# Side-chain recognition between a minibinder and a DUF86 protein

The target is a bacterial DUF86 domain-containing protein, possibly a single domain of it: MSPQSIKNKIEQLAAFLSDLQKLENISFEEFQQHRHYEVERLLELLVIYASDILLNIFSQRNEEIPTTLRTTFLRAGEVGILPADLAKRLADAAGMRNLLVHAYAKVNLRIIYDSIRPALQDFSSFLAIISEMNDLIKSNH

The starting design is a 67-residue minibinder: MTKVEEILDYVLNGNWGAAFYFADQLQELIQLAKDNPDDEELREDVKIYKEVYKILQEKGLHLLEED

Predicted structure:
């Protein structure tokens, strides 16, 4: 429940994001035949860890804890932690994680592939925003 | 706009997560309606989402593997 605890989750999110960036320019054929499980796992982790960070912030503020991935991201927009547009996009993208867990064999691989670049953009924006907010606690820690 | 037209516009013209949200909602509504067979509101929601899904497939957007 401290800035240091959130810092550890931020570092993990950054590592997953860096791993996904290495896959940004793969062909659809490489993705389909060799990489789709890795990409699916990274996208799932990005959603889960971003949600976890937000839940920690809500807990620190004594706010009501949202009960779903989607409502966690929407709430972050409502309270001003995230810009409204980013919050909405990440709330919608949280459905991707739910599908990957429950219907992963049935999700169209082209749609997952086309998600790599916008996910990189939006989770990078999330990471930058959360990192700046966490740094408000002076660096002498 | 009808509810079907609203959701269809959201999926076709929305952000990169919109199709994921729609498909997740459809799967969840189907399961909820199965678990609550007397809930008319859930049944109506399933009908609306299934109509949207059908239209998306007719337009060549296949969100899930099989159809």
């Amino acid at each position: 429940m401290s800035p240091q605890s959130i810092k550890n989750k931020i570092e993990q999110l950054a590592a997953f994001l860096s791993d996904l960036q290495k896959l940004e320019n793969i062909s659809f054929e490489e993705f389909q035949q060799h990489r789709h499980y890795e990409v699916e796992r990274l996208l799932e982790l990005l959603v889960i860890y971003a949600s976890d960070i937000l839940l920690n912030i809500f807990s620190q503020r004594n706010e009501e804890i949202p009960t779903t991935l989607r409502t966690t991201f929407l709430r972050a927009g409502e309270v001003g932690i995230l810009p409204a547009d980013l919050a909405k996009r990440l709330a919608d993208a949280a459905g991707m994680r739910n599908l990957l867990v429950h219907a992963y064999a049935k999700v169209n691989l082209r749609i997952i592939y086309d998600s790599i670049r916008p996910a990189l953009q939006d989770f990078s924006s999330f990471l930058a925003i959360i990192s700046e907010m966490n740094d408000l606690i002076k660096s002498n820690h | 706009m009808t509810k079907v037209e609203e959701i269809l516009d959201y999926v076709l013209n929305g952000n990169w997560g919109a199709a994921f949200y729609f498909a997740d909602q459809l799967q969840e509504l189907i399961q909820l309606a199965k678990d609550n067979p007397d809930d008319e509101e859930l049944r109506e929601d399933v009908k609306i989402y299934k109509e949207v899904y059908k239209i998306l497939q007719e337009k060549g957007l296949h969100l899930l593997e099989e159809d």

The site comprises helical target residues, including D92, M96, L99 and I111, and a loop from A103 to N108. The binder meets the helical surface mainly through its second helix and the preceding loop, while its tail pairs with the target loop, backbone to backbone.

All structures and outcomes here express a prediction model's judgment, and none is a laboratory measurement. Each round mutates the parent, meaning the best binder so far.

## 1. Y21G, D24W and H62N

This variant shows greatly reduced predicted binding. In helix 2, glycine gives up Y21's packing against target R70 and D92, while W24 reaches target H102 but loses the hydrogen bond to N98. Tail residue 62 keeps its backbone bond to target N108. Either helix mutation could be costly, and the parent stays.

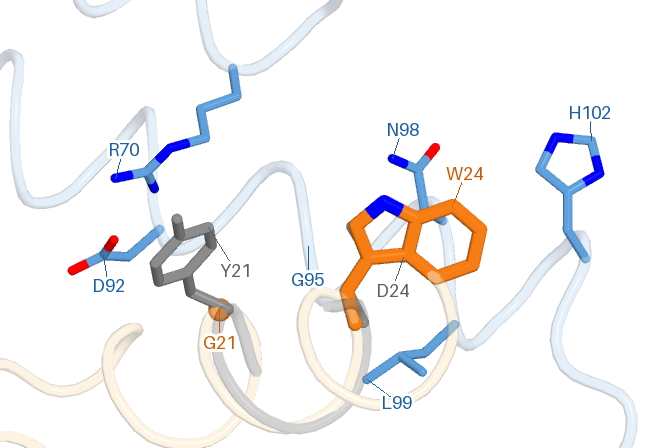
D24W and Y21G near target R70, D92, N98 and H102, with old side chains gray, new ones orange and target residues blue. The close-ups each come from a single predicted structure, whose polar contacts are dashed; only those that persist from model to model count as bonds in the text.

## 2. G17N

The G17N variant is predicted to engage the target far less strongly than the parent, which is kept. G17, in helix 2, grazes target D92 and A93, but with asparagine there no reliable complex emerges. The gap is probably too tight for an amide side chain.

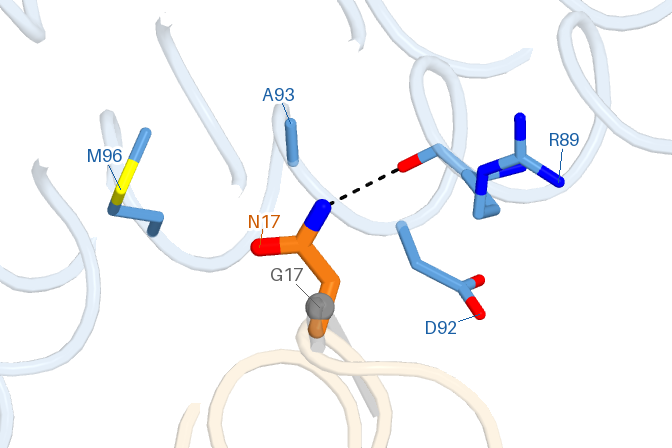
G17N beside target R89, D92, A93 and M96.

## 3. F20M, H62L and L64E

These mutations are expected to lower affinity sharply and are dropped. The variant has no dependable placement. In the parent, F20 lies against target M96, L99 and I111, H62 bonds to N108 through the backbone, and L64 touches V107. Losing the ring or putting a charge beside valine could each disturb nonpolar packing.

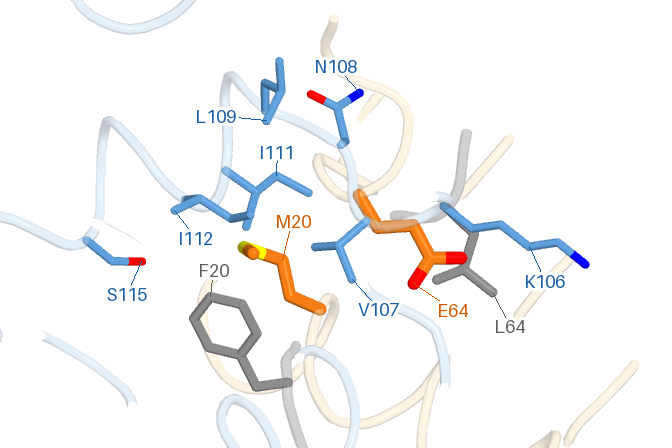
F20M and L64E laid onto the parent's pose, near target V107, N108, I111 and S115.

## 4. L64F

With L64F, the modelled complex forms more readily, and the variant becomes the parent. Leucine in the tail touched target V107, whereas phenylalanine lies against L99 and A105. The ring plausibly ties the tail to the nonpolar patch that helix 2 also uses. Binder W16 additionally meets target R89.

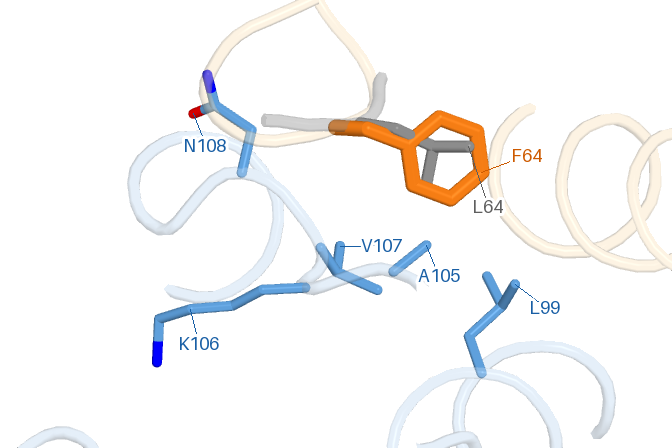
L64F among target L99, A105 and V107.

## 5. F20M

If F20M is made alone, binding is likely to be much poorer, so phenylalanine stays. Methionine still reaches target M96, L99 and I111 but loses G95 and S115. A flexible chain apparently fills this broad surface less well than a flat ring, despite being hydrophobic.

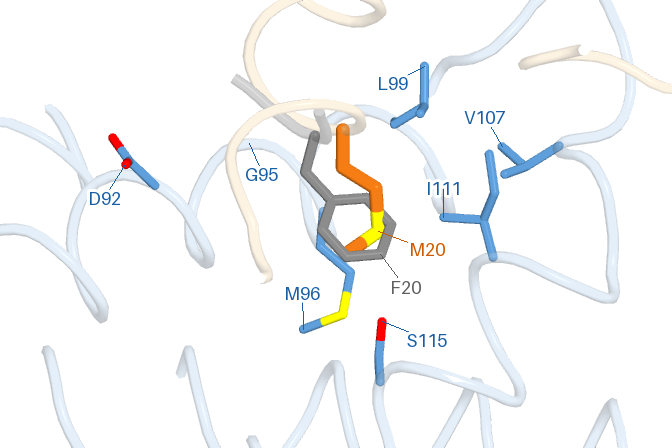
F20M facing target G95, M96, L99, I111 and S115.

## 6. N15F, L61A and E65F

According to the prediction, these mutations make the binder much worse at holding the target, and none is kept. No convincing pose is found. Phenylalanine cannot reproduce the side-chain hydrogen bonding available to loop residue N15 at target D92, or to E65 at the L109 backbone. L61 only brushes target I111. The individual costs remain unresolved.

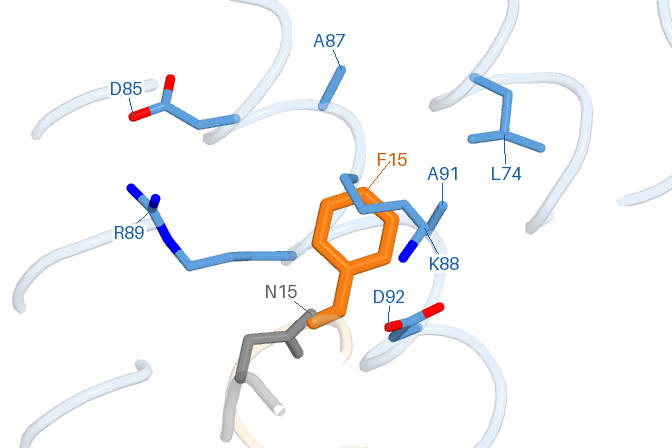
N15F laid onto the parent's pose, near target K88, R89 and D92.

## 7. A23L

The A23L variant shows essentially unchanged predicted binding and is not adopted. Leucine keeps this helix 2 position against target L99 and adds V107, which binder F64 now also touches. Binder D24 meanwhile loses L99, so packing may simply be redistributed.

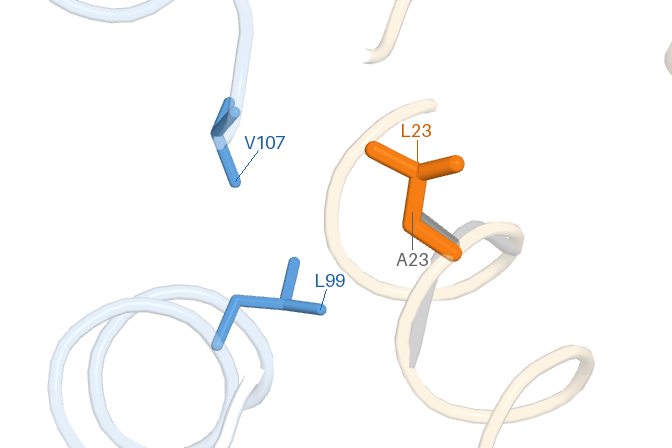
A23L next to target L99 and V107.

## 8. G17K

The G17K variant is predicted to engage the target far more weakly than the parent and is discarded. Glycine sits close to target R89, D92 and A93, and with lysine the binder cannot be placed reliably. A salt bridge to D92 might seem attractive, but, as with asparagine, room appears to be lacking.

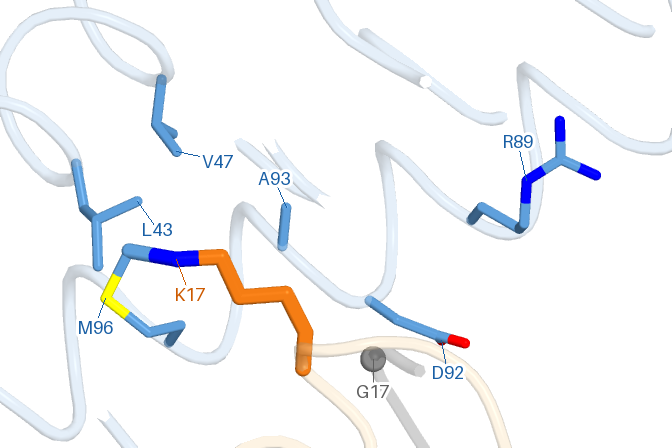
G17K near target R89, D92, A93 and M96.

## 9. N15S

N15S is expected to lower affinity, so asparagine is retained. Serine keeps the hydrogen bond to target D92 and the contact with R89, but no longer rests against D92. Binder W16 loses R89, while F20 gains I112 and Q27 gains L99. These mixed shifts offer no clear explanation, though the hydrogen bond alone seems insufficient.

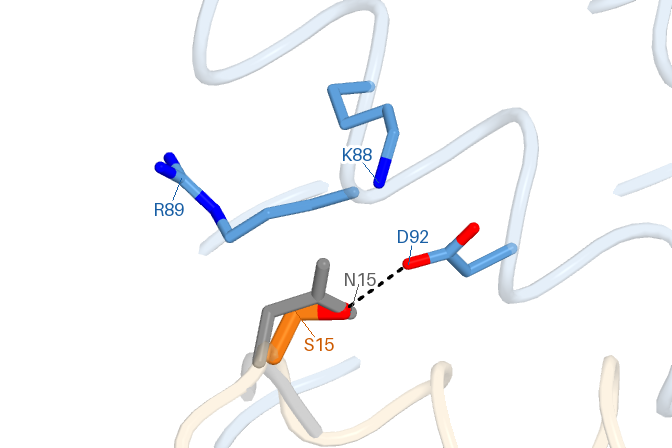
N15S beside target K88, R89 and D92.

## 10. D24S

With D24S, the modelled partners associate less readily, and the parent stands. Serine stays against target G95 and L99 but loses all contact with N98, probably because it is too short to replace the carboxylate as a hydrogen-bond partner. The bond from binder Y10 to target K88 also disappears.

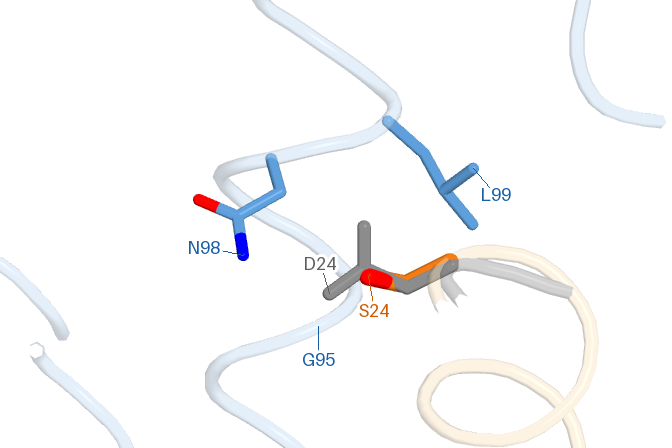
D24S opposite target G95, N98 and L99.

## 11. G17A, A18S and F20W

If these helix 2 mutations are made, binding is likely to be better, and all pass into the new parent. W20 extends the ring's reach to target L100, V107 and I112, and hydrogen-bonds to S115, presumably through its indole NH. A17 settles against target D92 and A93, while S18, like alanine, only skims D92.

The gain survives losing the Y10 bond to target K88, N15's packing against D92 and W16's contact with R89. Fuller nonpolar coverage is a plausible cause, but no single mutation can be credited.

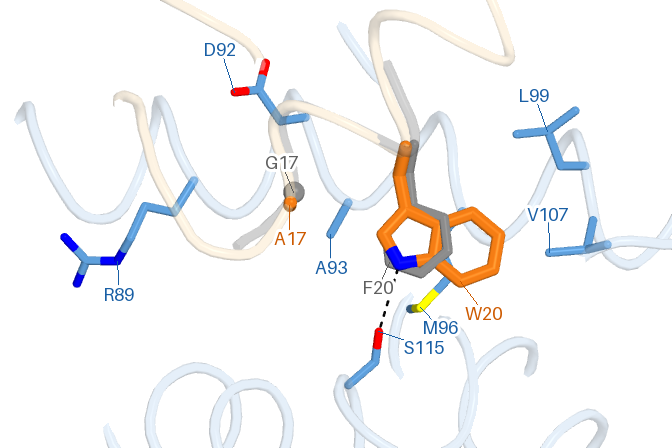
F20W and G17A with target D92, A93, M96, L99, V107 and S115.

## 12. A17V, A23R and E65D

According to the prediction, this combination leaves the binder far worse at holding the target, so it is rejected. Its placement is uncertain. Branched valine may crowd target D92 and A93, where alanine fits. Arginine brings charge near target L99, and aspartate may fall short of the L109 backbone that E65 reaches.

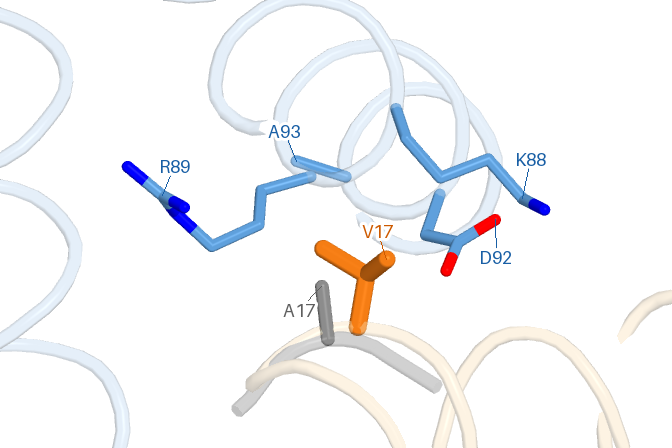
A17V laid onto the parent's pose, near target R89, D92 and A93.

## 13. Y10D

The Y10D variant shows about the same predicted binding, and the parent is unchanged. Y10, in helix 1, lies against target K88 and D92 and hydrogen-bonds to D92, whereas aspartate makes no lasting contact. Despite their favorable appearance, the tyrosine's interactions seem to contribute little.

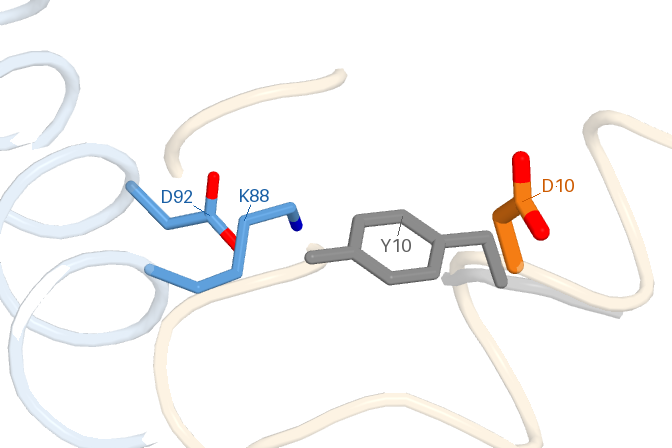
Y10D near target K88 and D92.

## 14. D24G

The D24G variant is predicted to engage the target less strongly than the parent and is set aside. Glycine loses target G95 and N98, leaving only a glancing contact with L99. It may also loosen helix 2, but the loss shared with serine points to the N98 hydrogen bond.

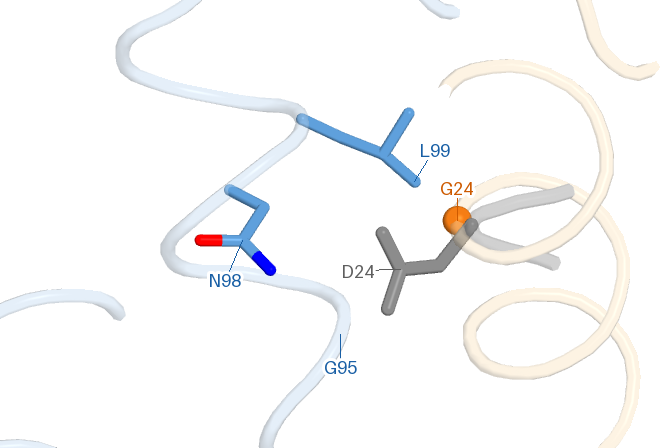
D24G opposite target G95, N98 and L99.

## 15. N15P, W20F and R43Q

Together these mutations are expected to lower affinity and are not carried forward. Proline keeps target R89 but loses the hydrogen bond to D92. Phenylalanine gives up G95, L100, V107 and the bond to S115. Position 43, in helix 3, stays clear of the target. The first two mutations are the likelier causes, though their effects cannot be separated.

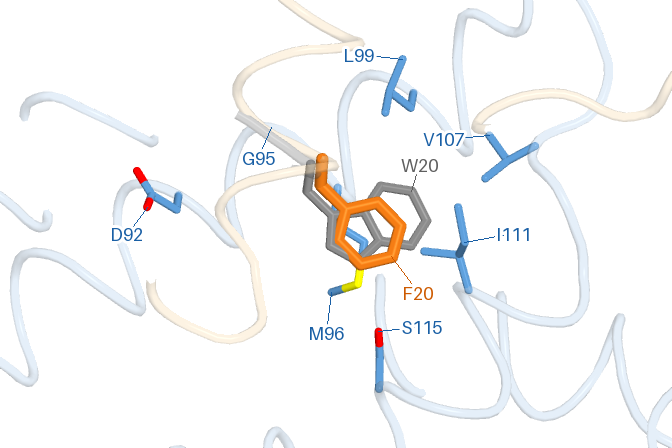
W20F facing target G95, M96, L99, V107, I111 and S115.

## 16. D24I, F64M and E65K

With these mutations, the modelled complex forms far less readily, and the parent is retained. I24 still touches target N98 but cannot hydrogen-bond to it. M64 abandons target L99 and A105 for K106 and V107. K65 keeps backbone pairing with target K106 but trades the L109 bond for one to A105. Helix and tail may both contribute to the decline.

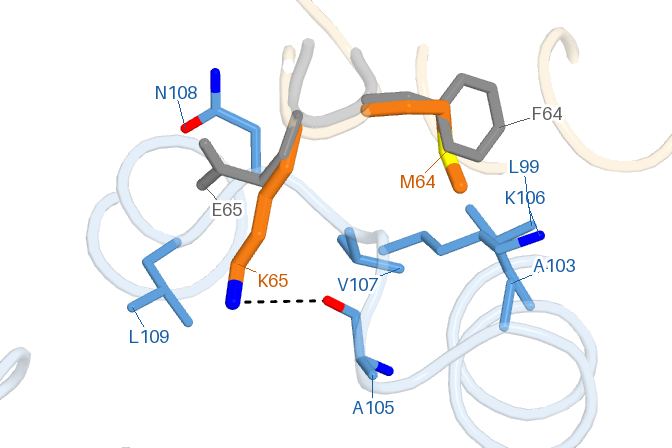
E65K and F64M along target L99, A105, K106, V107 and L109.

## What the target asks of a binder

The best design comes from round 11, combining L64F with G17A, A18S and F20W: MTKVEEILDYVLNGNWASAWYFADQLQELIQLAKDNPDDEELREDVKIYKEVYKILQEKGLHLFEED

Its interface is modelled with confidence, and its predicted binding is far better than that of the starting design.

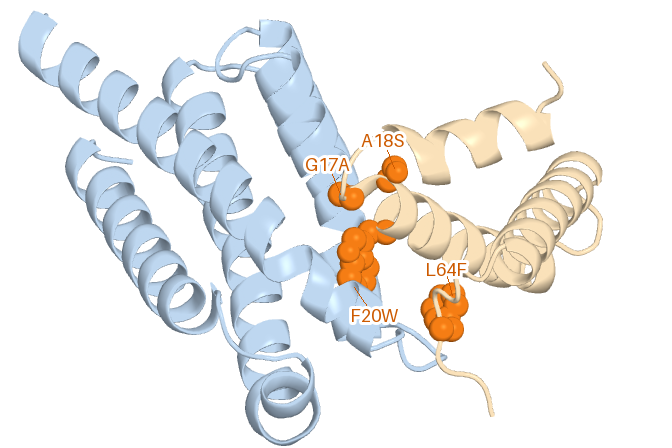
The final complex, with the target pale blue, the binder pale orange and side chains that differ from the start as orange spheres.

The predictions favor aromatic side chains over the target's nonpolar surface. Binder position 20 suits a broad ring, with tryptophan spanning target M96, L99, V107 and I111 and bonding to S115. Position 64 suits phenylalanine against target L99 and A105. Binder W16, never mutated, covers target A93, M96 and P118 and bonds to D122.

Around this core, the predictions favor binder N15 bonding to target D92, D24 bonding to N98, and glycine or alanine at position 17. The best design also keeps Y21 against target R70 and E65 in a tail paired with target K106 and N108, though neither residue was mutated alone. Positions 10 and 23 tolerate aspartate and leucine respectively, without benefit.

The changes to avoid are anything larger than alanine at binder position 17, methionine in place of the ring at 20, serine at 15, and side chains at 24 that give up the hydrogen bond to target N98.